Designing a minibinder for a dienelactone hydrolase family protein

A single cysteine sits among aromatic rings at the binding site of our target, a bacterial dienelactone hydrolase family protein. The binder is an 86-residue miniprotein with three helices. All structures and binding outcomes here come from computation, not measurement.

Target sequence: MSLRAFCFFLLCLTATPALAGEPLLYKDGDVTLEGYFAHSSAPAPAPVVLIIHQWKGLGDYEKSRADMLAAQGYNAFAIDMYGQGVRPQTQEEAARQAGIYKNNPQLARQRVGAAIDLAKSMSSAGPQIAAIGYCFGGTMALEAARSGADLAAVVSFHGGLSTKAPAAAGAIAAPIMIHHGADDPFVPPAEVAGFEQEMTAAGAQITFYAYKGAVHSFTEKTAGNDPTKGAAYNEEADILSWQRSLSFLERHLKNRADMPENEEKPAPTPMTEPPAAESLTKTP

Starting binder: MSKLEELADEMDNIVDELMEKQDFKDVQEQYDAVKEARDKLQSILDQAKELKDDNEEKLKKLKDLLKSYIEGYEKIIKGAKKELEQ

Predicted structure:
């Protein structure tokens, strides 16, 4: 057996664990939605984390993140923005679907709101609900925050930061954490500056991490490893952003403000290092 | 709808579509798509530079955004050109 065959055989031994959750049907008006719900490993009631998918719709990545959150003691609800059976198989269809919600903030906010309302109705849930989202889903999570949705925390991973409907002063109750690729050409410095201005005017509580050397889709292993393409996986940013998100969710969902962060996580990559905790957020 | 708002919407549509369209078949397809988007953004920037609008702050923000996107897309184009030469 050649060394090449041995290496291939070793890769086959790293099978992905089976998914632990189940489909969850719900409605937004006349639209039937099909999410994925992973039940908390902790006794009920447990907080809910919504996971909002990227532009191709609810897929295995979001379900895997839901299973990880369930193991951390959360109810995890990977939501459906598009509709039951609407899972784009081409880039053109994905762009069309994502565009519907990006161009209509009111509809985007309503769609996320339907998932929030369902989570609030569940006796196994509560009382705290957070939303996290990736790429398109990060943008959708921010739209929910801008609407004043009843969320305890919002996390966006490499999402767009602009909106057609900026938040009014005092509208955003949820603390927001942003994981931004510092070199992301689709979310450039001027868009970051505009977001900072909006959030300051709104009085929002923002924690902003910019990962040096990271570009768009830095959490997605399938994006490749060449940042000069504008979208690429970055292992350090992926791991650190997740660790920071888990600490943030723990603080706001489990009401444990003194819970220590991971001591061994690497320091953030400097370039657009987040301001001190008070520079983007002011709690009166 | 004002011309300023029309240009901003055109910019948003171009940027949003390209940002989501990450799965190119090859470097040539990526180069062509990013170059087309950059050229469209440049056309919008040229129009914005000639535009007069009472909301001078919003017009400046639009031009700053356009310049920022174009700069980022130029980097992708440069990288794609280098790979295509190999």
């Amino acid at each position: 057996m050649s060394l090449r065959a041995f290496c291939f055989f070793l890769l086959c031994l790293t099978a992905t664990p089976a998914l632990a959750g189940e489909p969850l049907l719900y409605k937004d008006g006349d639209v039937t939605l099909e999410g994925y719900f992973a039940h908390s490993s902790a006794p009920a009631p447990a907080p809910v984390v919504l996971i909002i998918h990227q532009w191709k719709g609810l897929g295995d990545y979001e379900k895997s993140r839901a299973d990880m959150l369930a193991a951390q003691g959360y109810n995890a609800f990977a939501i459906d923005m598009y509709g039951q059976g609407v899972r784009p198989q081409t880039q053109e269809e994905a762009a069309r679907q994502a565009g519907i919600y990006k161009n209509n903030p009111q509809l985007a906010r309503q769609r996320v709101g339907a998932a929030i309302d369902l989570a609030k109705s569940m006796s196994s849930a509560g009382p705290q609900i957070a939303a996290i989202g990736y790429c398109f889903g990060g943008t959708m999570a921010l739209e929910a925050a801008r609407s004043g949705a009843d969320l305890a925390a919002v996390v966006s991973f490499h999402g767009g930061l602009s909106t057609k409907a900026p938040a009014a002063a005092g509208a955003i109750a949820a603390p927001i954490m942003i994981h931004h690729g510092a070199d992301d050409p689709f979310v450039p410095p001027a868009e970051v500056a505009g977001f900072e201005q909006e959030m300051t005017a709104a009085g929002a509580q923002i924690t902003f991490y910019a990962y040096k050397g990271a570009v768009h889709s830095f959490t997605e292993k399938t994006a490749g490893n060449d940042p000069t393409k504008g979208a690429a996986y970055n292992e350090e940013a992926d791991i650190l952003s997740w660790q920071r998100s888990l600490s943030f969710l723990e603080r706001h969902l489990k009401n444990r403000a003194d819970m220590p962060e991971n001591e061994e996580k690497p320091a953030p990559t400097p370039m657009t290092e987040p301001p001190a905790a008070e520079s983007l957020t002011k709690t009166p | 709808m004002s011309k300023l708002e029309e240009l901003a919407d055109e910019m948003d549509n171009i940027v949003d579509e390209l940002m989501e369209k990450q799965d190119f078949k090859d470097v040539q397809e990526q180069y062509d798509a990013v170059k087309e988007a950059r050229d469209k953004l440049q056309s919008i920037l040229d129009q914005a530079k000639e535009l007069k609008d009472d909301n001078e702050e919003k017009l400046k923000k639009l031009k700053d955004l356009l310049k920022s996107y174009i700069e980022g897309y130029e980097k992708i184009i440069k990288g794609a050109k280098k790979e295509l030469e190999q």

Every mutation is in the binder, and each mutant is built on and compared with the parent sequence, the best design up to that point.

Mutant 1. Met19 in helix 1 rests against the target's Phe186 and His216, while Ile76 in helix 3 meets target Pro185, Lys229 and Gly230. Does the Met19Phe and Ile76Asn mutant retain, exceed or fall short of the parent's binding? Result: it is predicted to fall far short, and is dropped. No reliable bound arrangement emerges. A rigid ring may not fit where flexible methionine does, or polar asparagine may spoil a hydrophobic contact.

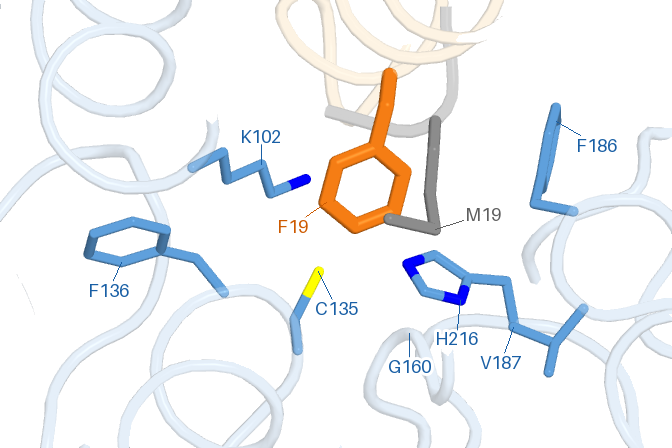
Met19Phe overlaid on the parent's pose near target Phe186 and His216, with the old side chain gray, the new one orange and target residues blue. Here and below, any dashes link polar atoms that lie close in one sampled model; a bond that most other predictions lack is treated as absent in the text.

Mutant 2. Next to the binder's Met19, Glu20 lies against target Trp55, makes a backbone hydrogen bond to it and forms a salt bridge with target Lys102. How should Met19Gln with Glu20Lys rank against the parent sequence? Result: far below it in predicted binding, so the parent stays. The mutant cannot be placed with confidence. Glutamine may be too polar for methionine's aromatic surroundings, and the new lysine could repel target Lys102.

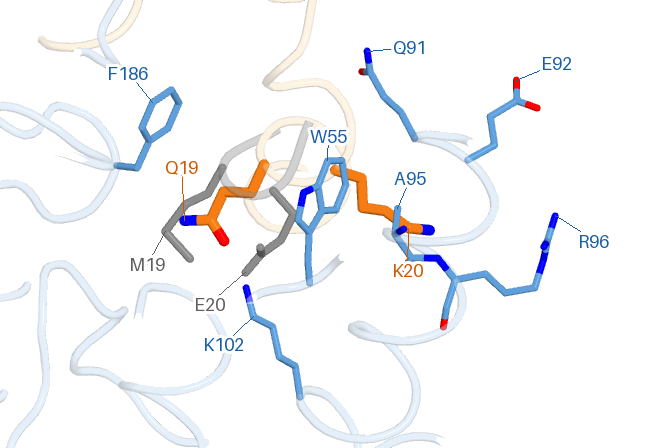
Met19Gln and Glu20Lys overlaid on the parent's pose, with target Trp55, Lys102 and Phe186.

Mutant 3. Gln30 in helix 2 touches target Lys229 and hydrogen bonds to its backbone, while Glu83 in helix 3 sits near the like-charged target Asp226. Do Gln30Ile and Glu83Trp improve binding? Result: no, predicted binding declines sharply, and neither is kept. The complex is too uncertain to read contacts from. Isoleucine's side chain cannot hydrogen bond, and that loss, or tryptophan's bulk, may outweigh any relief from charge repulsion.

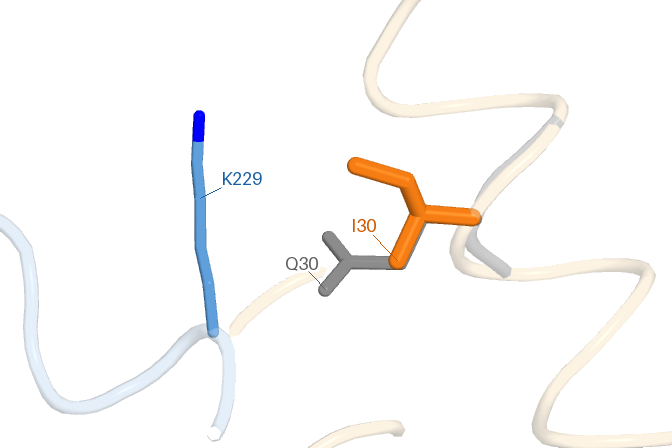
Gln30Ile overlaid on the parent's pose beside target Lys229.

Mutant 4. Asn13 in helix 1 grazes target Asn103, and Leu65 in helix 3 leans on target Ala190 and Glu191. How do Asn13Val and Leu65Ala affect the favorability of binding? Result: it is predicted to go down steeply, so the parent stands. No dependable binding mode appears. Alanine is probably too short to replace leucine's contacts, though valine, a poor helix former, could share the blame.

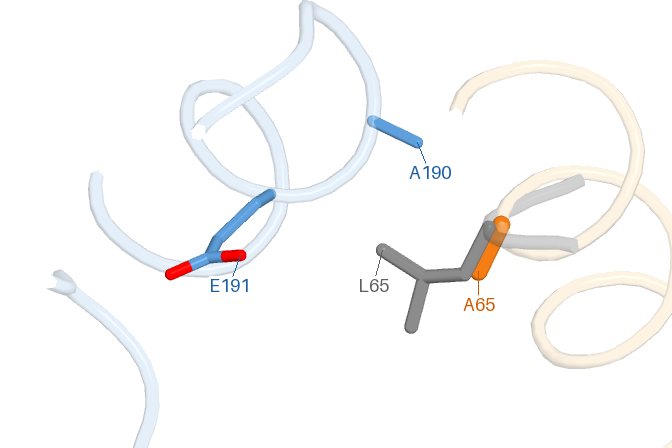
Leu65Ala with target Ala190 and Glu191.

Mutant 5. Leu18 in helix 1 and Tyr73 in helix 3 both press on target Phe186. If Leu18Pro and Tyr73Phe are introduced, is binding predicted to drop? Result: yes, it is predicted to drop, and the pair is set aside. The binder's Phe73 keeps its contact, but Pro18 has no lasting partner and Asp16 stops packing against target Lys102. Proline disrupts helices, making it the likelier culprit, although the lost hydroxyl is not tested separately.

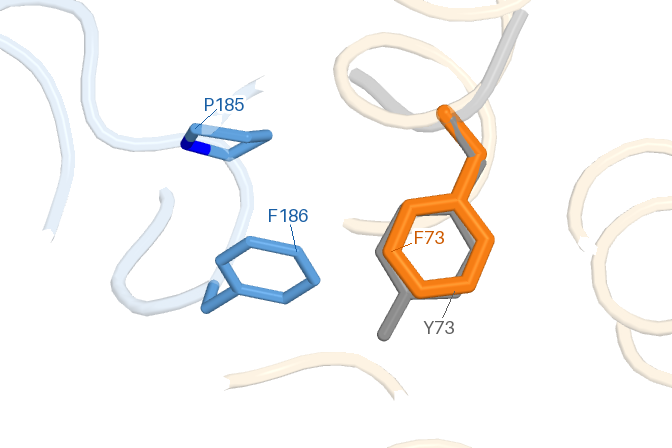
Tyr73Phe with target Pro185 and Phe186.

Mutant 6. The binder's Glu20 engages target Trp55 and Lys102, and Lys21, in the following loop, touches target Gln91. Would Glu20Tyr with Lys21Arg be a step backward? Result: no, it is a predicted step forward, and this becomes the parent sequence. Tyr20 gives up the salt bridge, keeps the packing and backbone hydrogen bond with target Trp55, and reaches target Ala98, Cys135 and Phe136. Arg21 lies against target Trp55 and Gln91, hydrogen bonding to the latter. An aromatic ring plausibly suits this largely nonpolar patch better than a carboxylate, but either mutation could supply the gain.

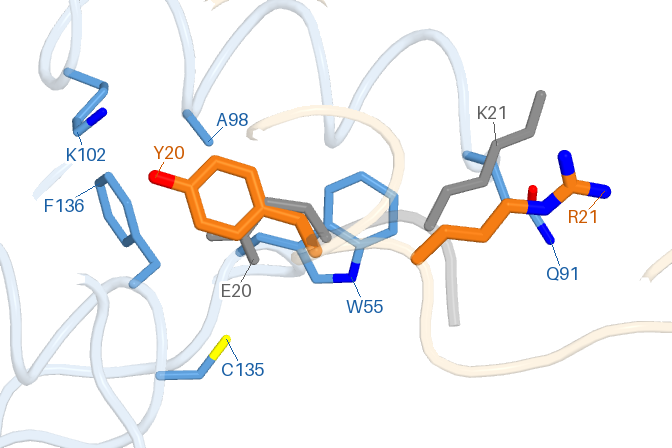
Glu20Tyr and Lys21Arg with target Trp55, Gln91, Cys135 and Phe136.

Mutant 7. The binder's Tyr20 now sits by target Trp55 and Cys135, while Gly72 in helix 3 just brushes target Pro185. Does Tyr20Met with Gly72Trp retain, exceed or fall short of the parent's binding? Result: it falls far short in the prediction, and is discarded. Its position on the target is unresolved. Methionine may be a poor substitute for the flat ring, or tryptophan may need room that is not there.

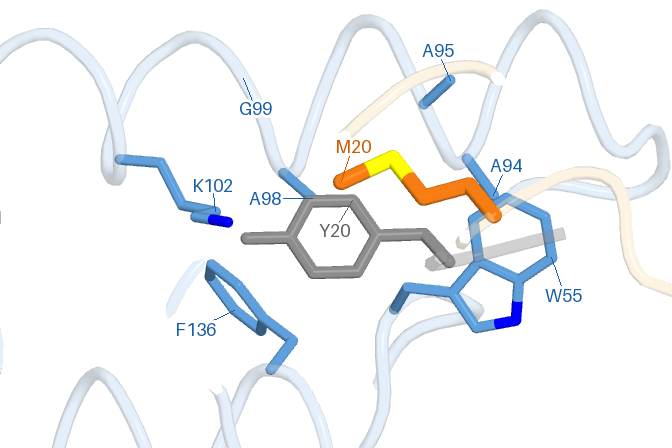
Tyr20Met with target Trp55, Ala98, Lys102 and Phe136.

Mutant 8. Gly79 in helix 3 has no consistent contact with the target. Where should Gly79Ala rank against the parent sequence? Result: above it in predicted binding, so the mutation is carried forward. Ala79 makes a glancing contact with target Thr228. That touch may help, as may alanine's much stronger preference for a helix.

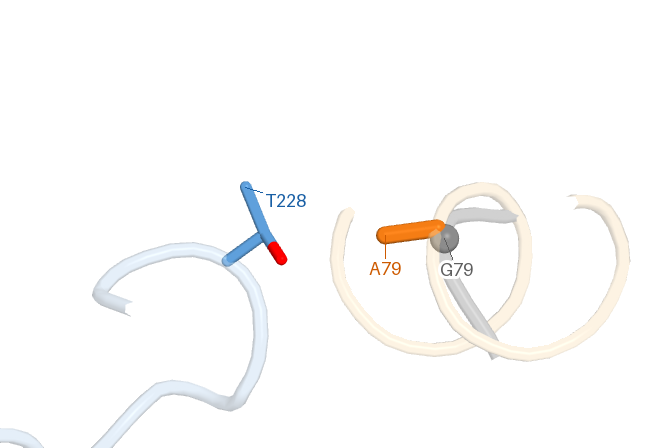
Gly79Ala with target Thr228.

Mutant 9. Glu6 in helix 1 has no regular partner on the target. Does Glu6Arg improve binding? Result: no, predicted binding is about on a par, and the parent is kept. Arg6 does not engage the target either, which probably explains why reversing the charge matters so little.

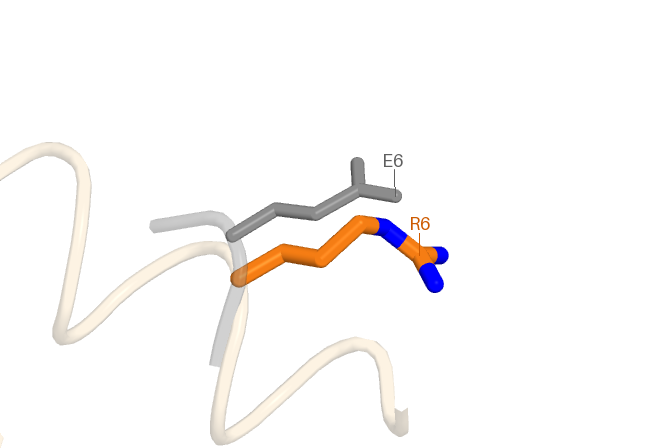
Glu6Arg, with no target residue close enough to draw.

Mutant 10. Lys67 in helix 3 makes no sustained contact across the interface. How does Lys67Glu affect the favorability of binding? Result: it is predicted to be essentially unaffected, so Lys67 stays. Glu67 also finds no partner, suggesting that this position lies outside the binding surface.

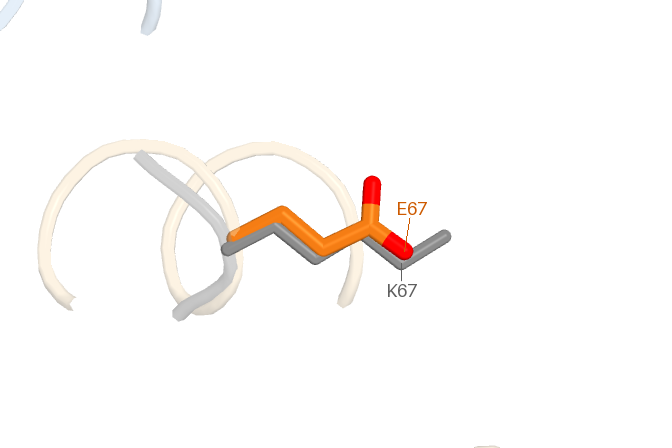
Lys67Glu, with no target residue near enough to show.

Mutant 11. In helix 1, Val15 skims target Phe186 and Leu18 rests against it. Assuming Val15Thr and Leu18Ala are introduced, is binding predicted to drop? Result: no, it is predicted to rise, and both join the parent sequence. Thr15 has no persistent contact, while Ala18 still meets target Phe186. Elsewhere, the binder's Glu17 now touches target Ala95, and its Asp12 regains a salt bridge to target Lys164 seen in the starting design. A smaller residue at 18 may let the helix settle more snugly, though the two mutations cannot be separated.

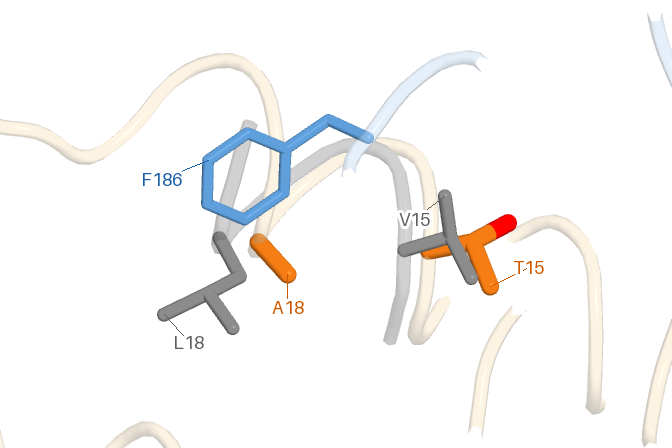
Val15Thr and Leu18Ala with target Phe186.

Mutant 12. The binder's Tyr20 contacts target Trp55, Ala98, Cys135 and Phe136, and its Gly72 lies just within reach of target Pro185. Would Tyr20Arg with Gly72Lys be a step backward? Result: yes, predicted binding worsens greatly, and the parent remains. No convincing complex is found. Both mutations bring long, charged side chains to mostly nonpolar surfaces, where shedding their water is probably costly.

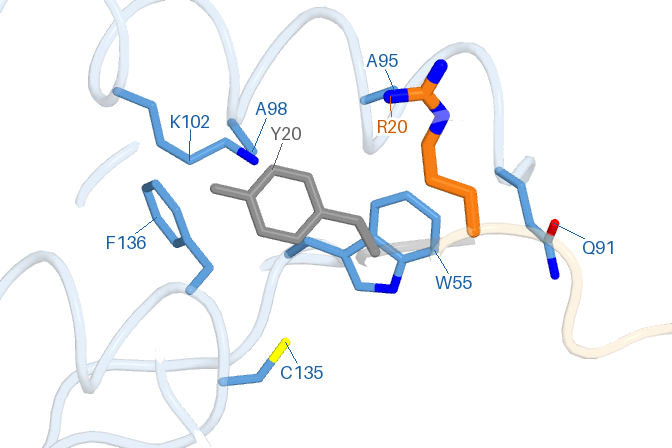
Tyr20Arg with target Trp55, Lys102, Cys135 and Phe136.

Mutant 13. The binder's Met19 now nestles against target Gly160, Phe186 and His216, with a backbone hydrogen bond to the histidine, while its Arg21 holds target Trp55 and Gln91. Does Met19Lys with Arg21Lys retain, exceed or fall short of the parent's binding? Result: it is predicted to fall short by a wide margin, and is not kept. There is no trustworthy pose to inspect. Burying a charge at 19 seems the larger problem, since the starting design docks with lysine at 21.

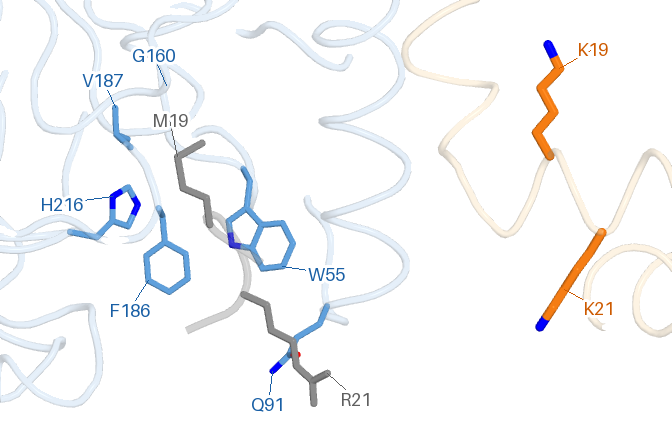
Met19Lys and Arg21Lys overlaid on the parent's pose, with target Trp55, Gln91, Phe186 and His216.

Mutant 14. Asp12 in helix 1 forms a salt bridge with target Lys164, and Glu83 in helix 3, still near target Asp226, now forms one with target Lys229. How should Asp12Lys with Glu83Val rank? Result: far below the parent in predicted binding, so neither is adopted. Lys12 hydrogen bonds to target Ser162 but sits near the positive target Lys102, and Val83 loses touch with the target. The binder's Gln30 picks up packing against target Lys229, apparently too little to offset the lost salt bridges and added repulsion.

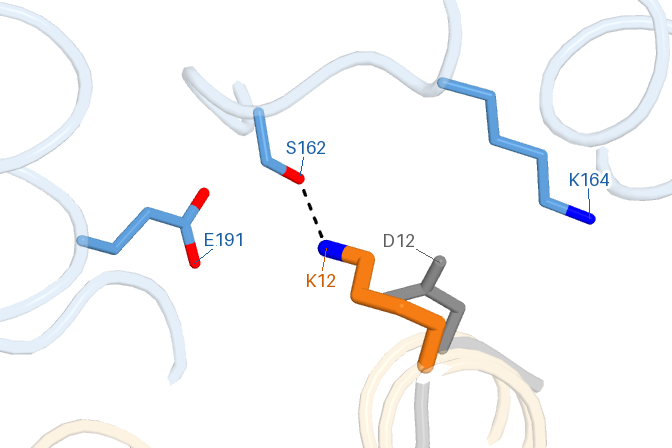
Asp12Lys with target Ser162, Lys164 and Glu191.

Mutant 15. Ala18 in helix 1 touches target Phe186, whereas Lys40 in helix 2 has no stable target contact. Do Ala18Tyr and Lys40Glu improve binding? Result: no, predicted binding declines heavily, leaving the parent in place. Tyr18 still meets target Phe186, Glu40 remains unengaged, and the binder's Tyr20 adds a contact with target Ala95. However, the binder's Asp12 loses its salt bridge to target Lys164, Asn13 its hydrogen bond to target Asn103, and Asp16 its packing against target Lys102. The bulky ring may lever helix 1 out of position.

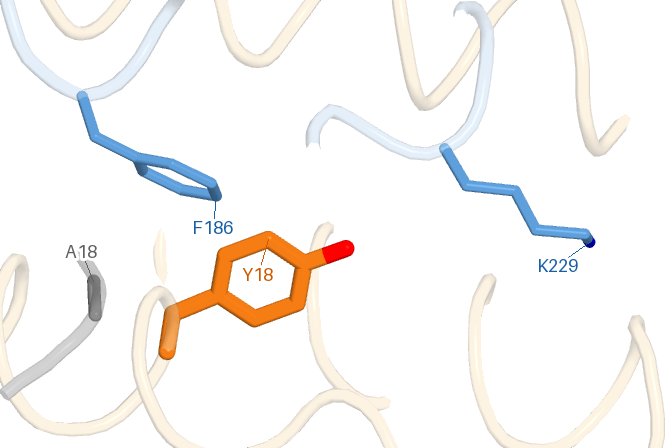
Ala18Tyr with target Phe186 and Lys229.

Mutant 16. Glu17 in helix 1 rests on target Ala95, and Tyr73 in helix 3 on target Phe186. How do Glu17Tyr and Tyr73Arg affect the favorability of binding? Result: it is predicted to go far down, and both are left out. The modelling settles on no clear placement. Trading an aromatic partner of target Phe186 for a charge is a plausible cause, as is crowding at position 17.

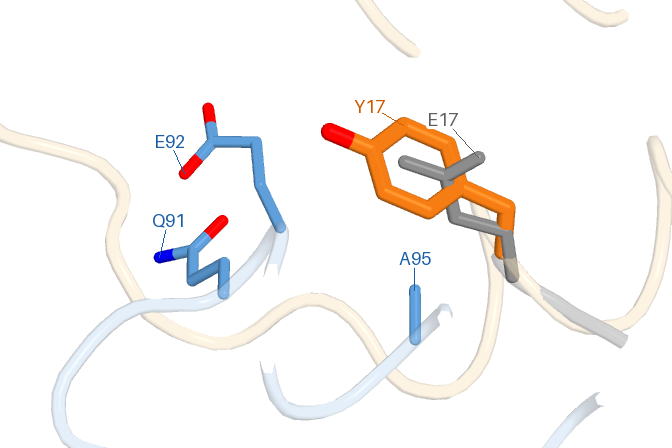
Glu17Tyr overlaid on the parent's pose, with target Gln91, Glu92 and Ala95.

The best design overall is mutant 11, which carries Val15Thr, Leu18Ala, Glu20Tyr, Lys21Arg and Gly79Ala. It is predicted to bind far better than the start, with a confidently modelled interface.

Final binder: MSKLEELADEMDNITDEAMYRQDFKDVQEQYDAVKEARDKLQSILDQAKELKDDNEEKLKKLKDLLKSYIEGYEKIIKAAKKELEQ

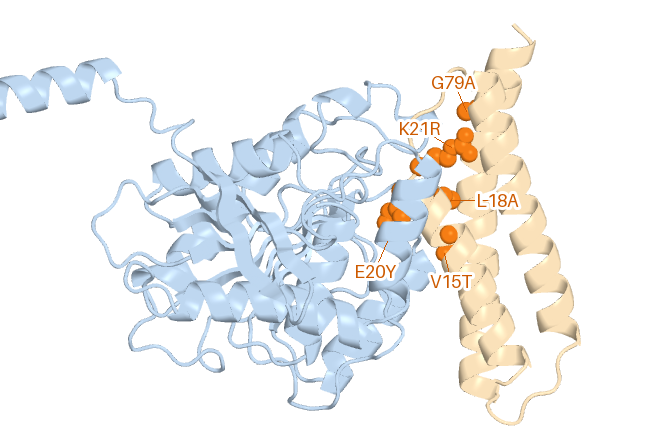
The final complex, with the target pale blue, the binder pale orange and side chains that differ from the start as orange spheres.

So what does this target want? The predictions favor surrounding target Phe186 with a small alanine at binder position 18, a flexible methionine at 19, an aromatic ring at 73 and a hydrophobic isoleucine at 76. They also favor tyrosine at 20, against target Trp55, Cys135 and Phe136, paired with arginine at 21. Along helix 3, leucine at 65 and alanine at 79 extend the packing. Around the edges, acidic residues at 9, 12, 16 and 83 meet target lysines, and glutamine at 30 hydrogen bonds to the target's backbone.

Most of these preferences are inferred from paired mutations, and only Gly79Ala shows a predicted gain in isolation. With that caution, the predictions tolerate charge reversal at 6 and 67, but argue against proline or a large ring at 18, replacing Met19 or Tyr20, bulk at 72, and positive charge at 12 or 73.